# A nanobody against a bacterial DUF2203 family protein

The binder, a nanobody, covered a patch of a bacterial DUF2203 family protein made of short strands, neighbouring loops and the N-terminus. This surface offered hydrophobic side chains, a few charges and exposed backbone.

Target sequence: MKLFTVEEANRLLPKVRAIVEEIQRAHRQLRAFREEARRAAQKSEANGGIDGGALFAAALVGMSERILELETLGVQLKDCERGLVDFPHLRDGRVVLLCWHVGEGDQIEWWHEWDAGFAGRQRL

Starting nanobody: QVQLVESGGGLVQPRGSLRLSCAASGFTSSILAMSWYRQAPGKEREMVSTIVIDIGVTNYSDSVKGRFTISRDNAKNTVYLHMNSLKPEDTAVYYCNANLKRGRPWGQGTQVTVSS

The two are predicted to dock like this:
Amino acid sequence: MKLFTVEEANRLLPKVRAIVEEIQRAHRQLRAFREEARRAAQKSEANGGIDGGALFAAALVGMSERILELETLGVQLKDCERGLVDFPHLRDGRVVLLCWHVGEGDQIEWWHEWDAGFAGRQRL
Amino acid sequence: QVQLVESGGGLVQPRGSLRLSCAASGFTSSILAMSWYRQAPGKEREMVSTIVIDIGVTNYSDSVKGRFTISRDNAKNTVYLHMNSLKPEDTAVYYCNANLKRGRPWGQGTQVTVSS
Repeated sequence: MKLFTVEEANRLLPKVRAIVEEIQRAHRQLRAFREEARRAAQKSEANGGIDGGALFAAALVGMSERILELETLGVQLKDCERGLVDFPHLRDGRVVLLCWHVGEGDQIEWWHEWDAGFAGRQRL
Repeated sequence: QVQLVESGGGLVQPRGSLRLSCAASGFTSSILAMSWYRQAPGKEREMVSTIVIDIGVTNYSDSVKGRFTISRDNAKNTVYLHMNSLKPEDTAVYYCNANLKRGRPWGQGTQVTVSS
């Protein structure tokens, strides 16, 4: 586990945003692919399968590589759709989580206890 | 059920030394950190020292830096607070706290009294 100060997390945030946006895009692509496969199966279409099998696998590998990149930075991905991440942080002798998602600004403004999640966020 | 047992408190002269122990048992989730807090009469409980268990990072309040040392015995799930150069201002009940993934149980406390 890597511990971040607020300043360290903010300095990393532009990189984290770029990685998380790639993960969100890959997630939407995979979801759309699965939905298209389900529609084809419901219509009982008798084609030679879905042409995007190799593309699906490549997108999954690419997404996994971006998730591993966050893990290597010590950043925890909590929600792919929302682009929600947490940064381990030491606050008043406790290990807590700095909390940010893509829809928020360029600085981290929130933290929560390890077990509280997004709903338990408190402003810095 | 999680239990934290402090020991080693007592009466000590100024500039003396004391070692507190906190043994942890009965926990069902990983321990993130172990901490010592203290509370003097009429004051709020304050952080004294913390050790982050998996990486060994230590943290100290400014009032104890250079005088107190936190350490752990990984095999016994025990943390120690080595207190040196004690001052009357260190007089307090010292509490052990475990920062679990779920919950933050407290010990019962051990009294440290530094005579003037």

Numbering runs sequentially along each chain, without an antibody scheme. The patch comprised the target's strand residues L90, R94 and V95 and loop residues M1, L3, D92, G93, W114 and D115. All structures and effects on binding were computed, not measured.

Every change was made in the nanobody, and each mutant was compared with its parent, the best design up to that point.

## R102->V + R104->G

Predicted affinity with R102->V + R104->G was lower than the parent's. In CDR3, R102 had only grazed the target's D115, while R104 had rested against the target's R94 despite their shared positive charge. Glycine removed that side chain altogether, but the mutant could not be placed reliably, so the cause stayed uncertain.

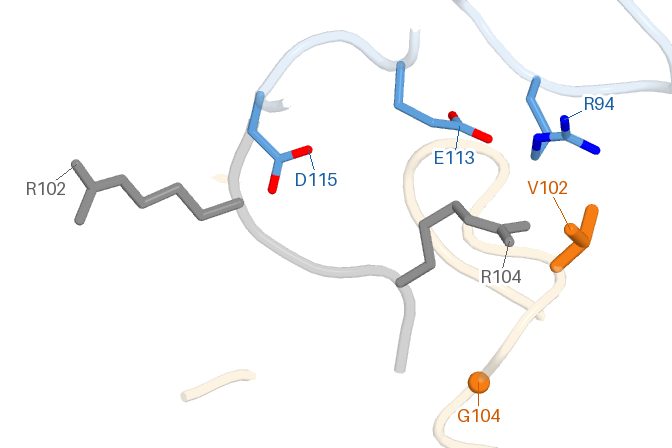
R102->V + R104->G overlaid on the parent's pose near R94, E113 and D115, with old side chains gray, new ones orange and target residues blue. Throughout, dashed lines are the polar contacts of just the one model drawn; the description keeps to bonds found in a majority of the models.

## G103->D + R104->K

It seemed that G103->D + R104->K left predicted affinity lower. Lysine kept the positive charge that had faced the target's R94, and aspartate added a negative one where CDR3 had brushed the target's D115. Repulsion was plausible, though no dependable structure emerged to show it.

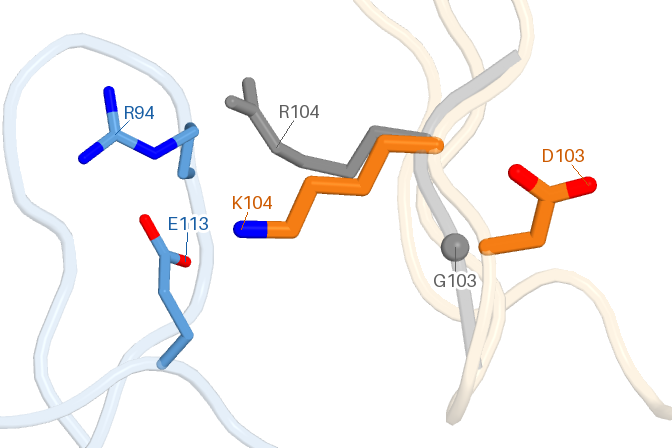
G103->D + R104->K overlaid on the parent's pose near R94 and E113.

## A33->S + N99->Q

With A33->S + N99->Q in place, the binder was predicted to hold the target more tightly, and this mutant became the parent. In CDR3, Q99 kept asparagine's hydrogen bond to the target's V95 backbone and, being one carbon longer, also packed against R94 and V95. S33 in CDR1 made only faint contact.

Elsewhere, the binder's V57 reached the target's L3, while its L32 lost V95 and its K101 eased off W114. Glutamine's reach was a likely benefit, but neither change was tested alone.

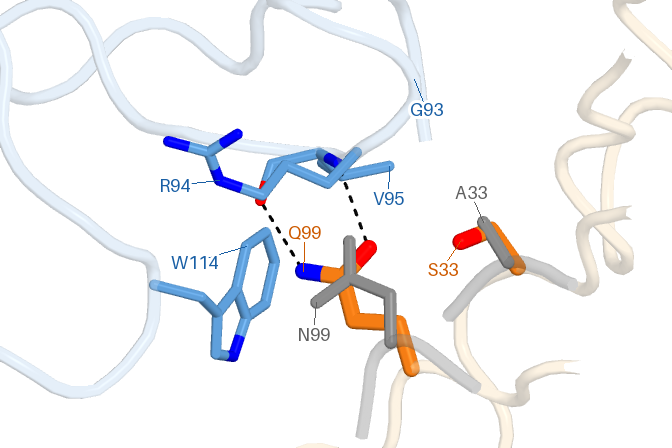
A33->S + N99->Q beside the target's G93, R94, V95 and W114.

## D54->N + R104->L

Modelled binding of D54->N + R104->L paralleled the parent's, so the parent stayed. Leucine still lay against the target's R94, without the charge repulsion. In CDR2, however, N54 lost aspartate's hydrogen bond and packing with the target's M1, and the binder's M47 and T50 each lost a contact with G93. Gains and losses may have cancelled.

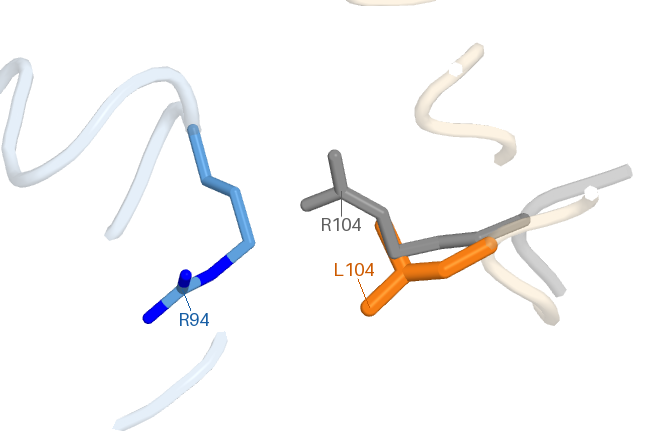
R104->L beside the target's R94.

## V52->A + D54->N

The computed affinity of V52->A + D54->N was far below the parent's, and no trustworthy binding arrangement was found. V52 in CDR2 had packed against the target's V95. Since D54->N had just been tolerated with another partner, suspicion fell on alanine being too small to maintain that hydrophobic contact.

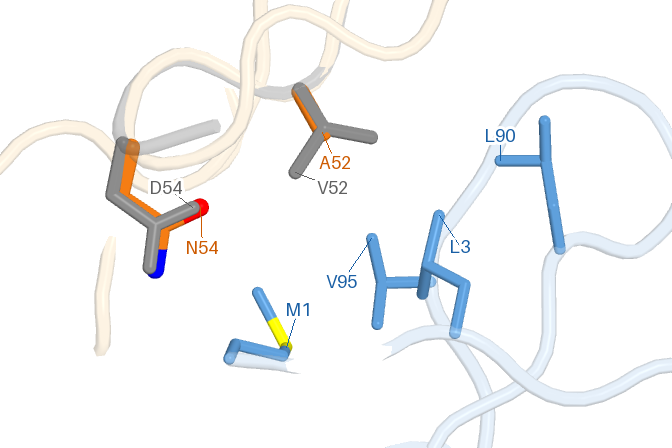
V52->A + D54->N overlaid on the parent's pose near M1, L3, L90 and V95.

## L32->I + S35->A

L32->I + S35->A appeared to leave predicted affinity much higher, and both CDR1 changes were carried forward. L32 had packed against the target's W114, whereas isoleucine, branching closer to the backbone, reached both W114 and V95. Alanine gave up serine's hydrogen bond to the target's G93 backbone, and framework residue M47 gained contact with D92. Better hydrophobic fit may have outweighed the lost bond.

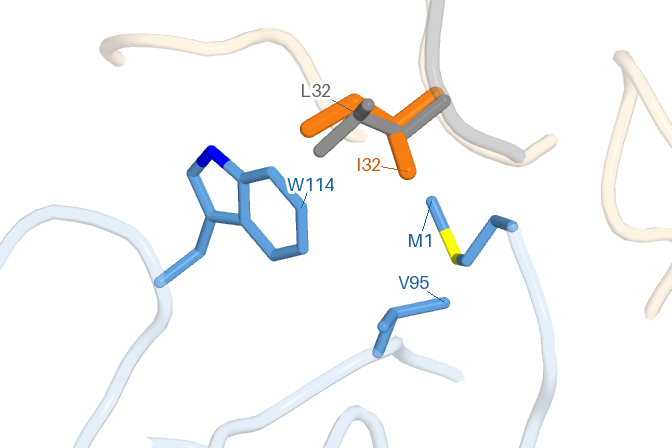
L32->I among the target's M1, V95 and W114.

## V52->S + K101->G

Carrying V52->S + K101->G, the binder was expected to bind far more loosely, with no reliable placement, and the parent was kept. Serine put a small polar group where valine had met the target's V95. K101 had only skimmed the target's W114 and D115, although glycine could also have made CDR3 floppier.

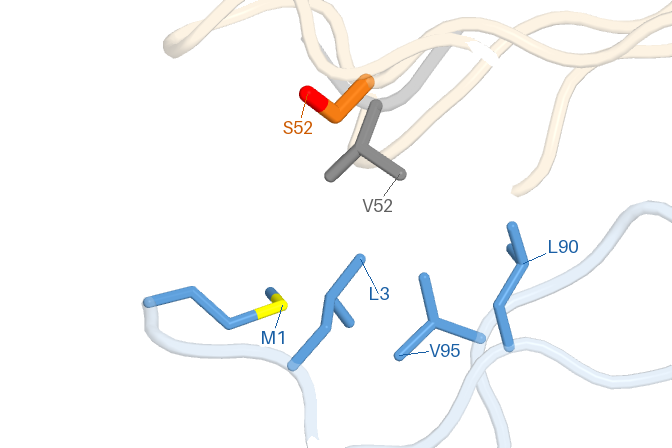
V52->S overlaid on the parent's pose near M1, L3, L90 and V95.

## I55->A + R104->G

In predicted binding, I55->A + R104->G underperformed the parent. I55 in CDR2 had covered the target's M1 and L3, but alanine scarcely reached M1, and G104 no longer held R94. The binder's V52 picked up L3, while its M47 lost D92. Both changes removed packing surface, probably explaining the decline.

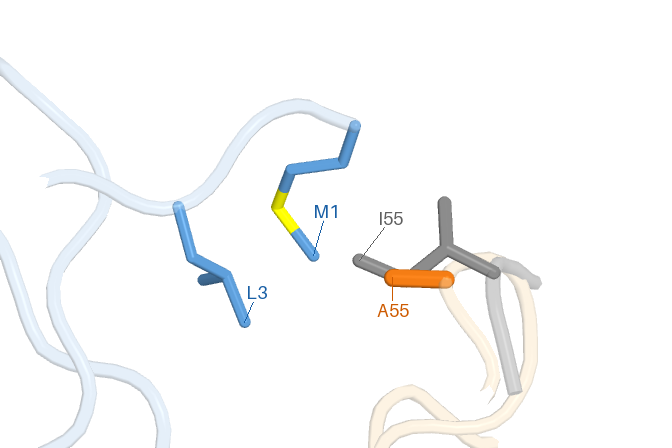
I55->A beside the target's M1 and L3.

## V57->S + K101->Q

Computed affinity was higher with V57->S + K101->Q, which became the parent. In CDR3, the neutral amide of Q101 hydrogen-bonded to the target's W114, which lysine had merely brushed. S57 in CDR2 gave up most of valine's contact with L3, and the binder's Q99 stopped packing against R94. The new bond may have more than repaid those losses.

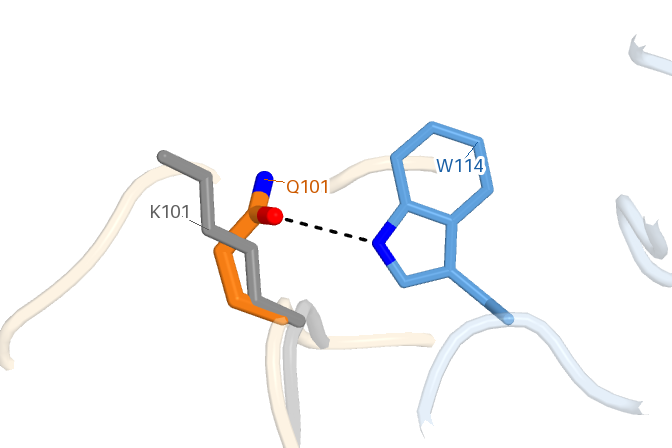
K101->Q beside the target's W114.

## S57->T + Q99->F

S57->T + Q99->F seemed to leave modelled affinity far lower, without a credible complex. Threonine was a modest change at the edge of the target's L3. Phenylalanine, though, was bulky and could not reproduce glutamine's side-chain hydrogen bond to the V95 backbone, making it the likelier cause.

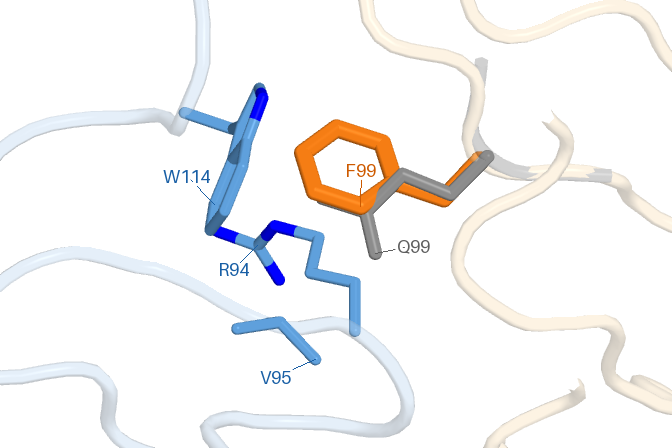
Q99->F overlaid on the parent's pose near R94, V95 and W114.

## S33->M + R102->K

With S33->M + R102->K, the binder was predicted to bind much more weakly, and its position became uncertain. S33 had lightly touched the target's G93, R94 and V95, so methionine may have lacked room. Lysine preserved the charge at position 102, which had made little contact with D115.

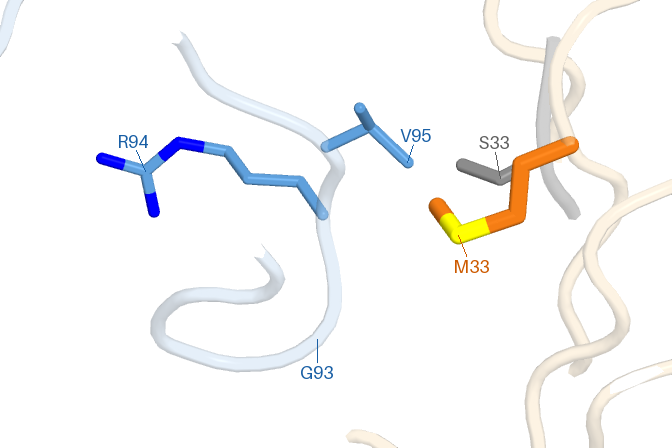
S33->M beside the target's G93, R94 and V95.

## L100->N + R104->K

Expected binding of L100->N + R104->K fell far short of the parent's, and no convincing arrangement emerged. L100 in CDR3 had hardly touched the target's W114, and lysine retained the charge near R94. These contacts did not explain so large a drop.

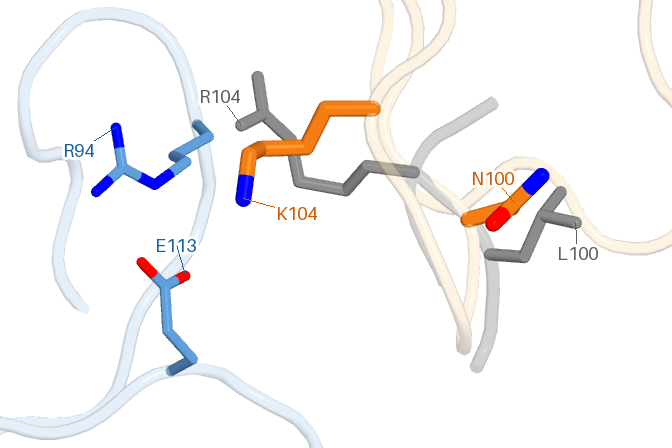
L100->N + R104->K near the target's R94 and E113.

## I55->Y + Q99->Y

Predicted affinity for I55->Y + Q99->Y was far lower than the parent's, with no dependable structure. Large rings replaced the isoleucine against the target's M1 and L3 and the glutamine bonded to its V95 backbone. Either could have caused crowding, and the result echoed that of phenylalanine at position 99.

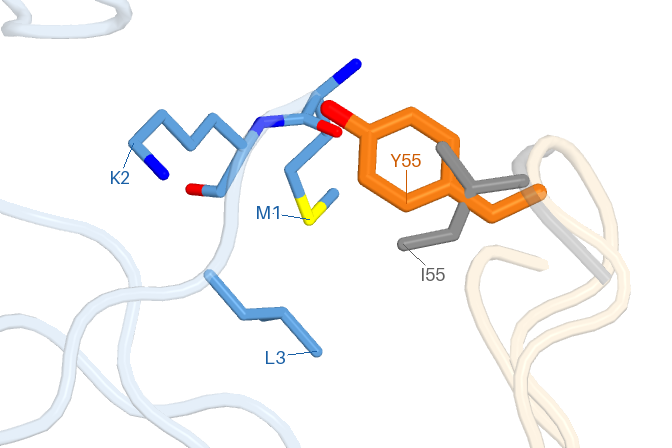
I55->Y overlaid on the parent's pose near M1, K2 and L3.

## V52->I + R102->G

V52->I + R102->G apparently left computed affinity much lower and the binder's placement unresolved. Isoleucine added just one carbon against the target's V95, while glycine removed a side chain that had grazed D115. Smaller, polar and larger replacements for V52 had all fared badly, suggesting a snug site, though each came with another change.

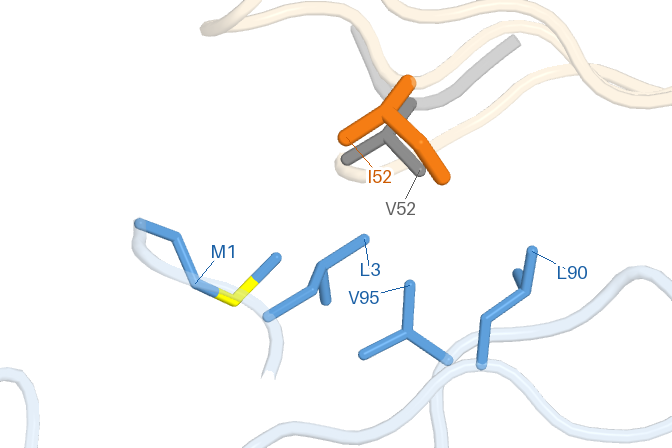
V52->I among the target's M1, L3, L90 and V95.

## A35->S + I55->T

Given A35->S + I55->T, the binder was modelled as binding more loosely. Serine restored the hydrogen bond to the target's G93 backbone, but the shorter, more polar threonine kept M1 and lost L3. The binder's V52 traded V95 for L3, its D54 gained packing on M1, and its G103 lost a backbone bond to D115. The restored bond evidently did not compensate.

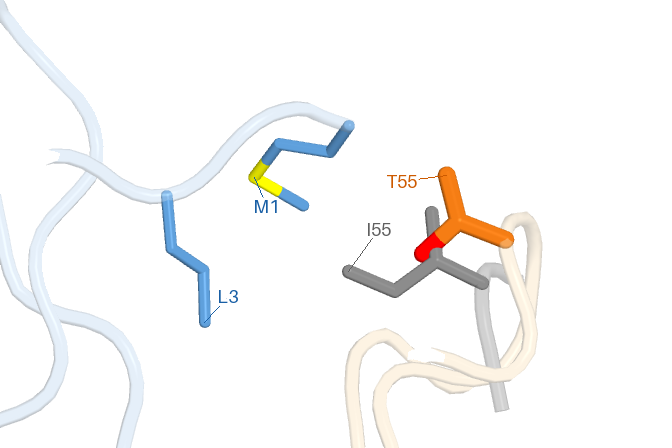
I55->T beside the target's M1 and L3.

## I32->M + S33->N

In modelled binding, I32->M + S33->N trailed the parent by a wide margin and gave no reliable complex. Flexible methionine replaced the branched side chain that had spanned the target's V95 and W114. Asparagine enlarged position 33 beside G93, R94 and V95, again hinting at limited room there.

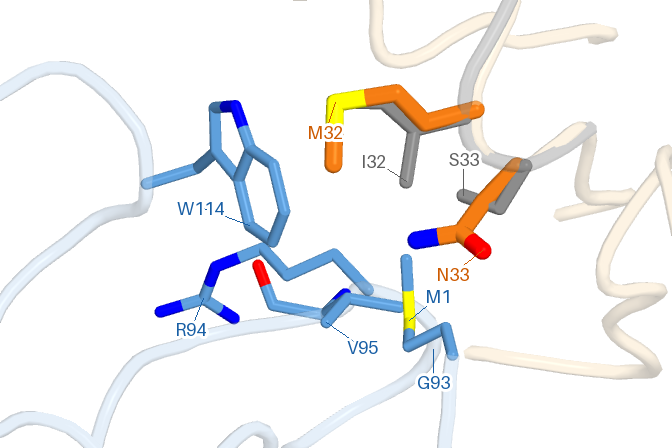
I32->M + S33->N overlaid on the parent's pose near G93, R94, V95 and W114.

## T50->I + I55->V

The computed affinity of T50->I + I55->V was far lower than the parent's. In CDR2, I50 packed against the target's L90, G93 and R94 but lacked threonine's hydroxyl, which had bonded to the G93 backbone. V55 lost L3 and only grazed M1, and the binder's V52 lost V95. Extra hydrophobic contact at position 50 apparently could not offset these losses.

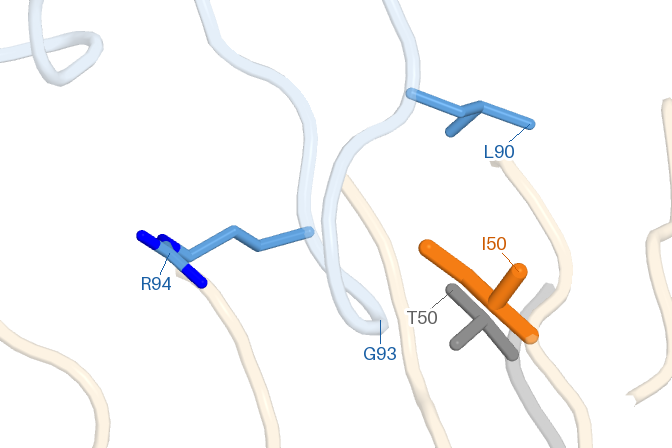
T50->I among the target's L90, G93 and R94.

## What the target wanted from a binder

The best design carried L32->I + A33->S + S35->A + V57->S + N99->Q + K101->Q. Its interface was modelled with confidence, and its predicted binding far exceeded that of the start.

Final nanobody: QVQLVESGGGLVQPRGSLRLSCAASGFTSSIISMAWYRQAPGKEREMVSTIVIDIGSTNYSDSVKGRFTISRDNAKNTVYLHMNSLKPEDTAVYYCNAQLQRGRPWGQGTQVTVSS

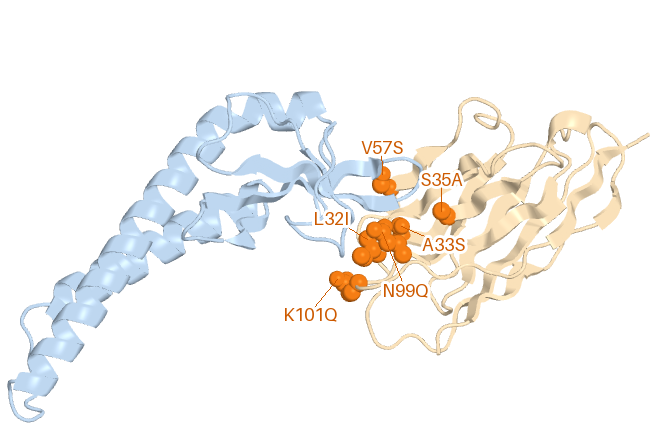
The final complex, with the target pale blue, the binder pale orange and side chains that differ from the start as orange spheres.

The predictions favored branched hydrophobic side chains of the right size: the binder's I32 against the target's V95 and W114, V52 against V95, and I55 across M1 and L3. They also favored polar groups meeting the target's backbone, with the binder's T50 bonded to G93 and Q99 to V95, alongside Y37 to D92 and D54 to M1. In CDR3, Q101 bonded to the target's W114, and G103 used its backbone to reach D115. Against the target's R94, position 104 seemed to benefit from packing without needing a positive charge.

Because changes came in pairs, individual preferences remained inferences. The predictions argued against rings at position 99, anything larger than serine at 33, shorter or aromatic side chains at 55, replacing V52, and trading the hydroxyl of T50 for hydrophobic bulk.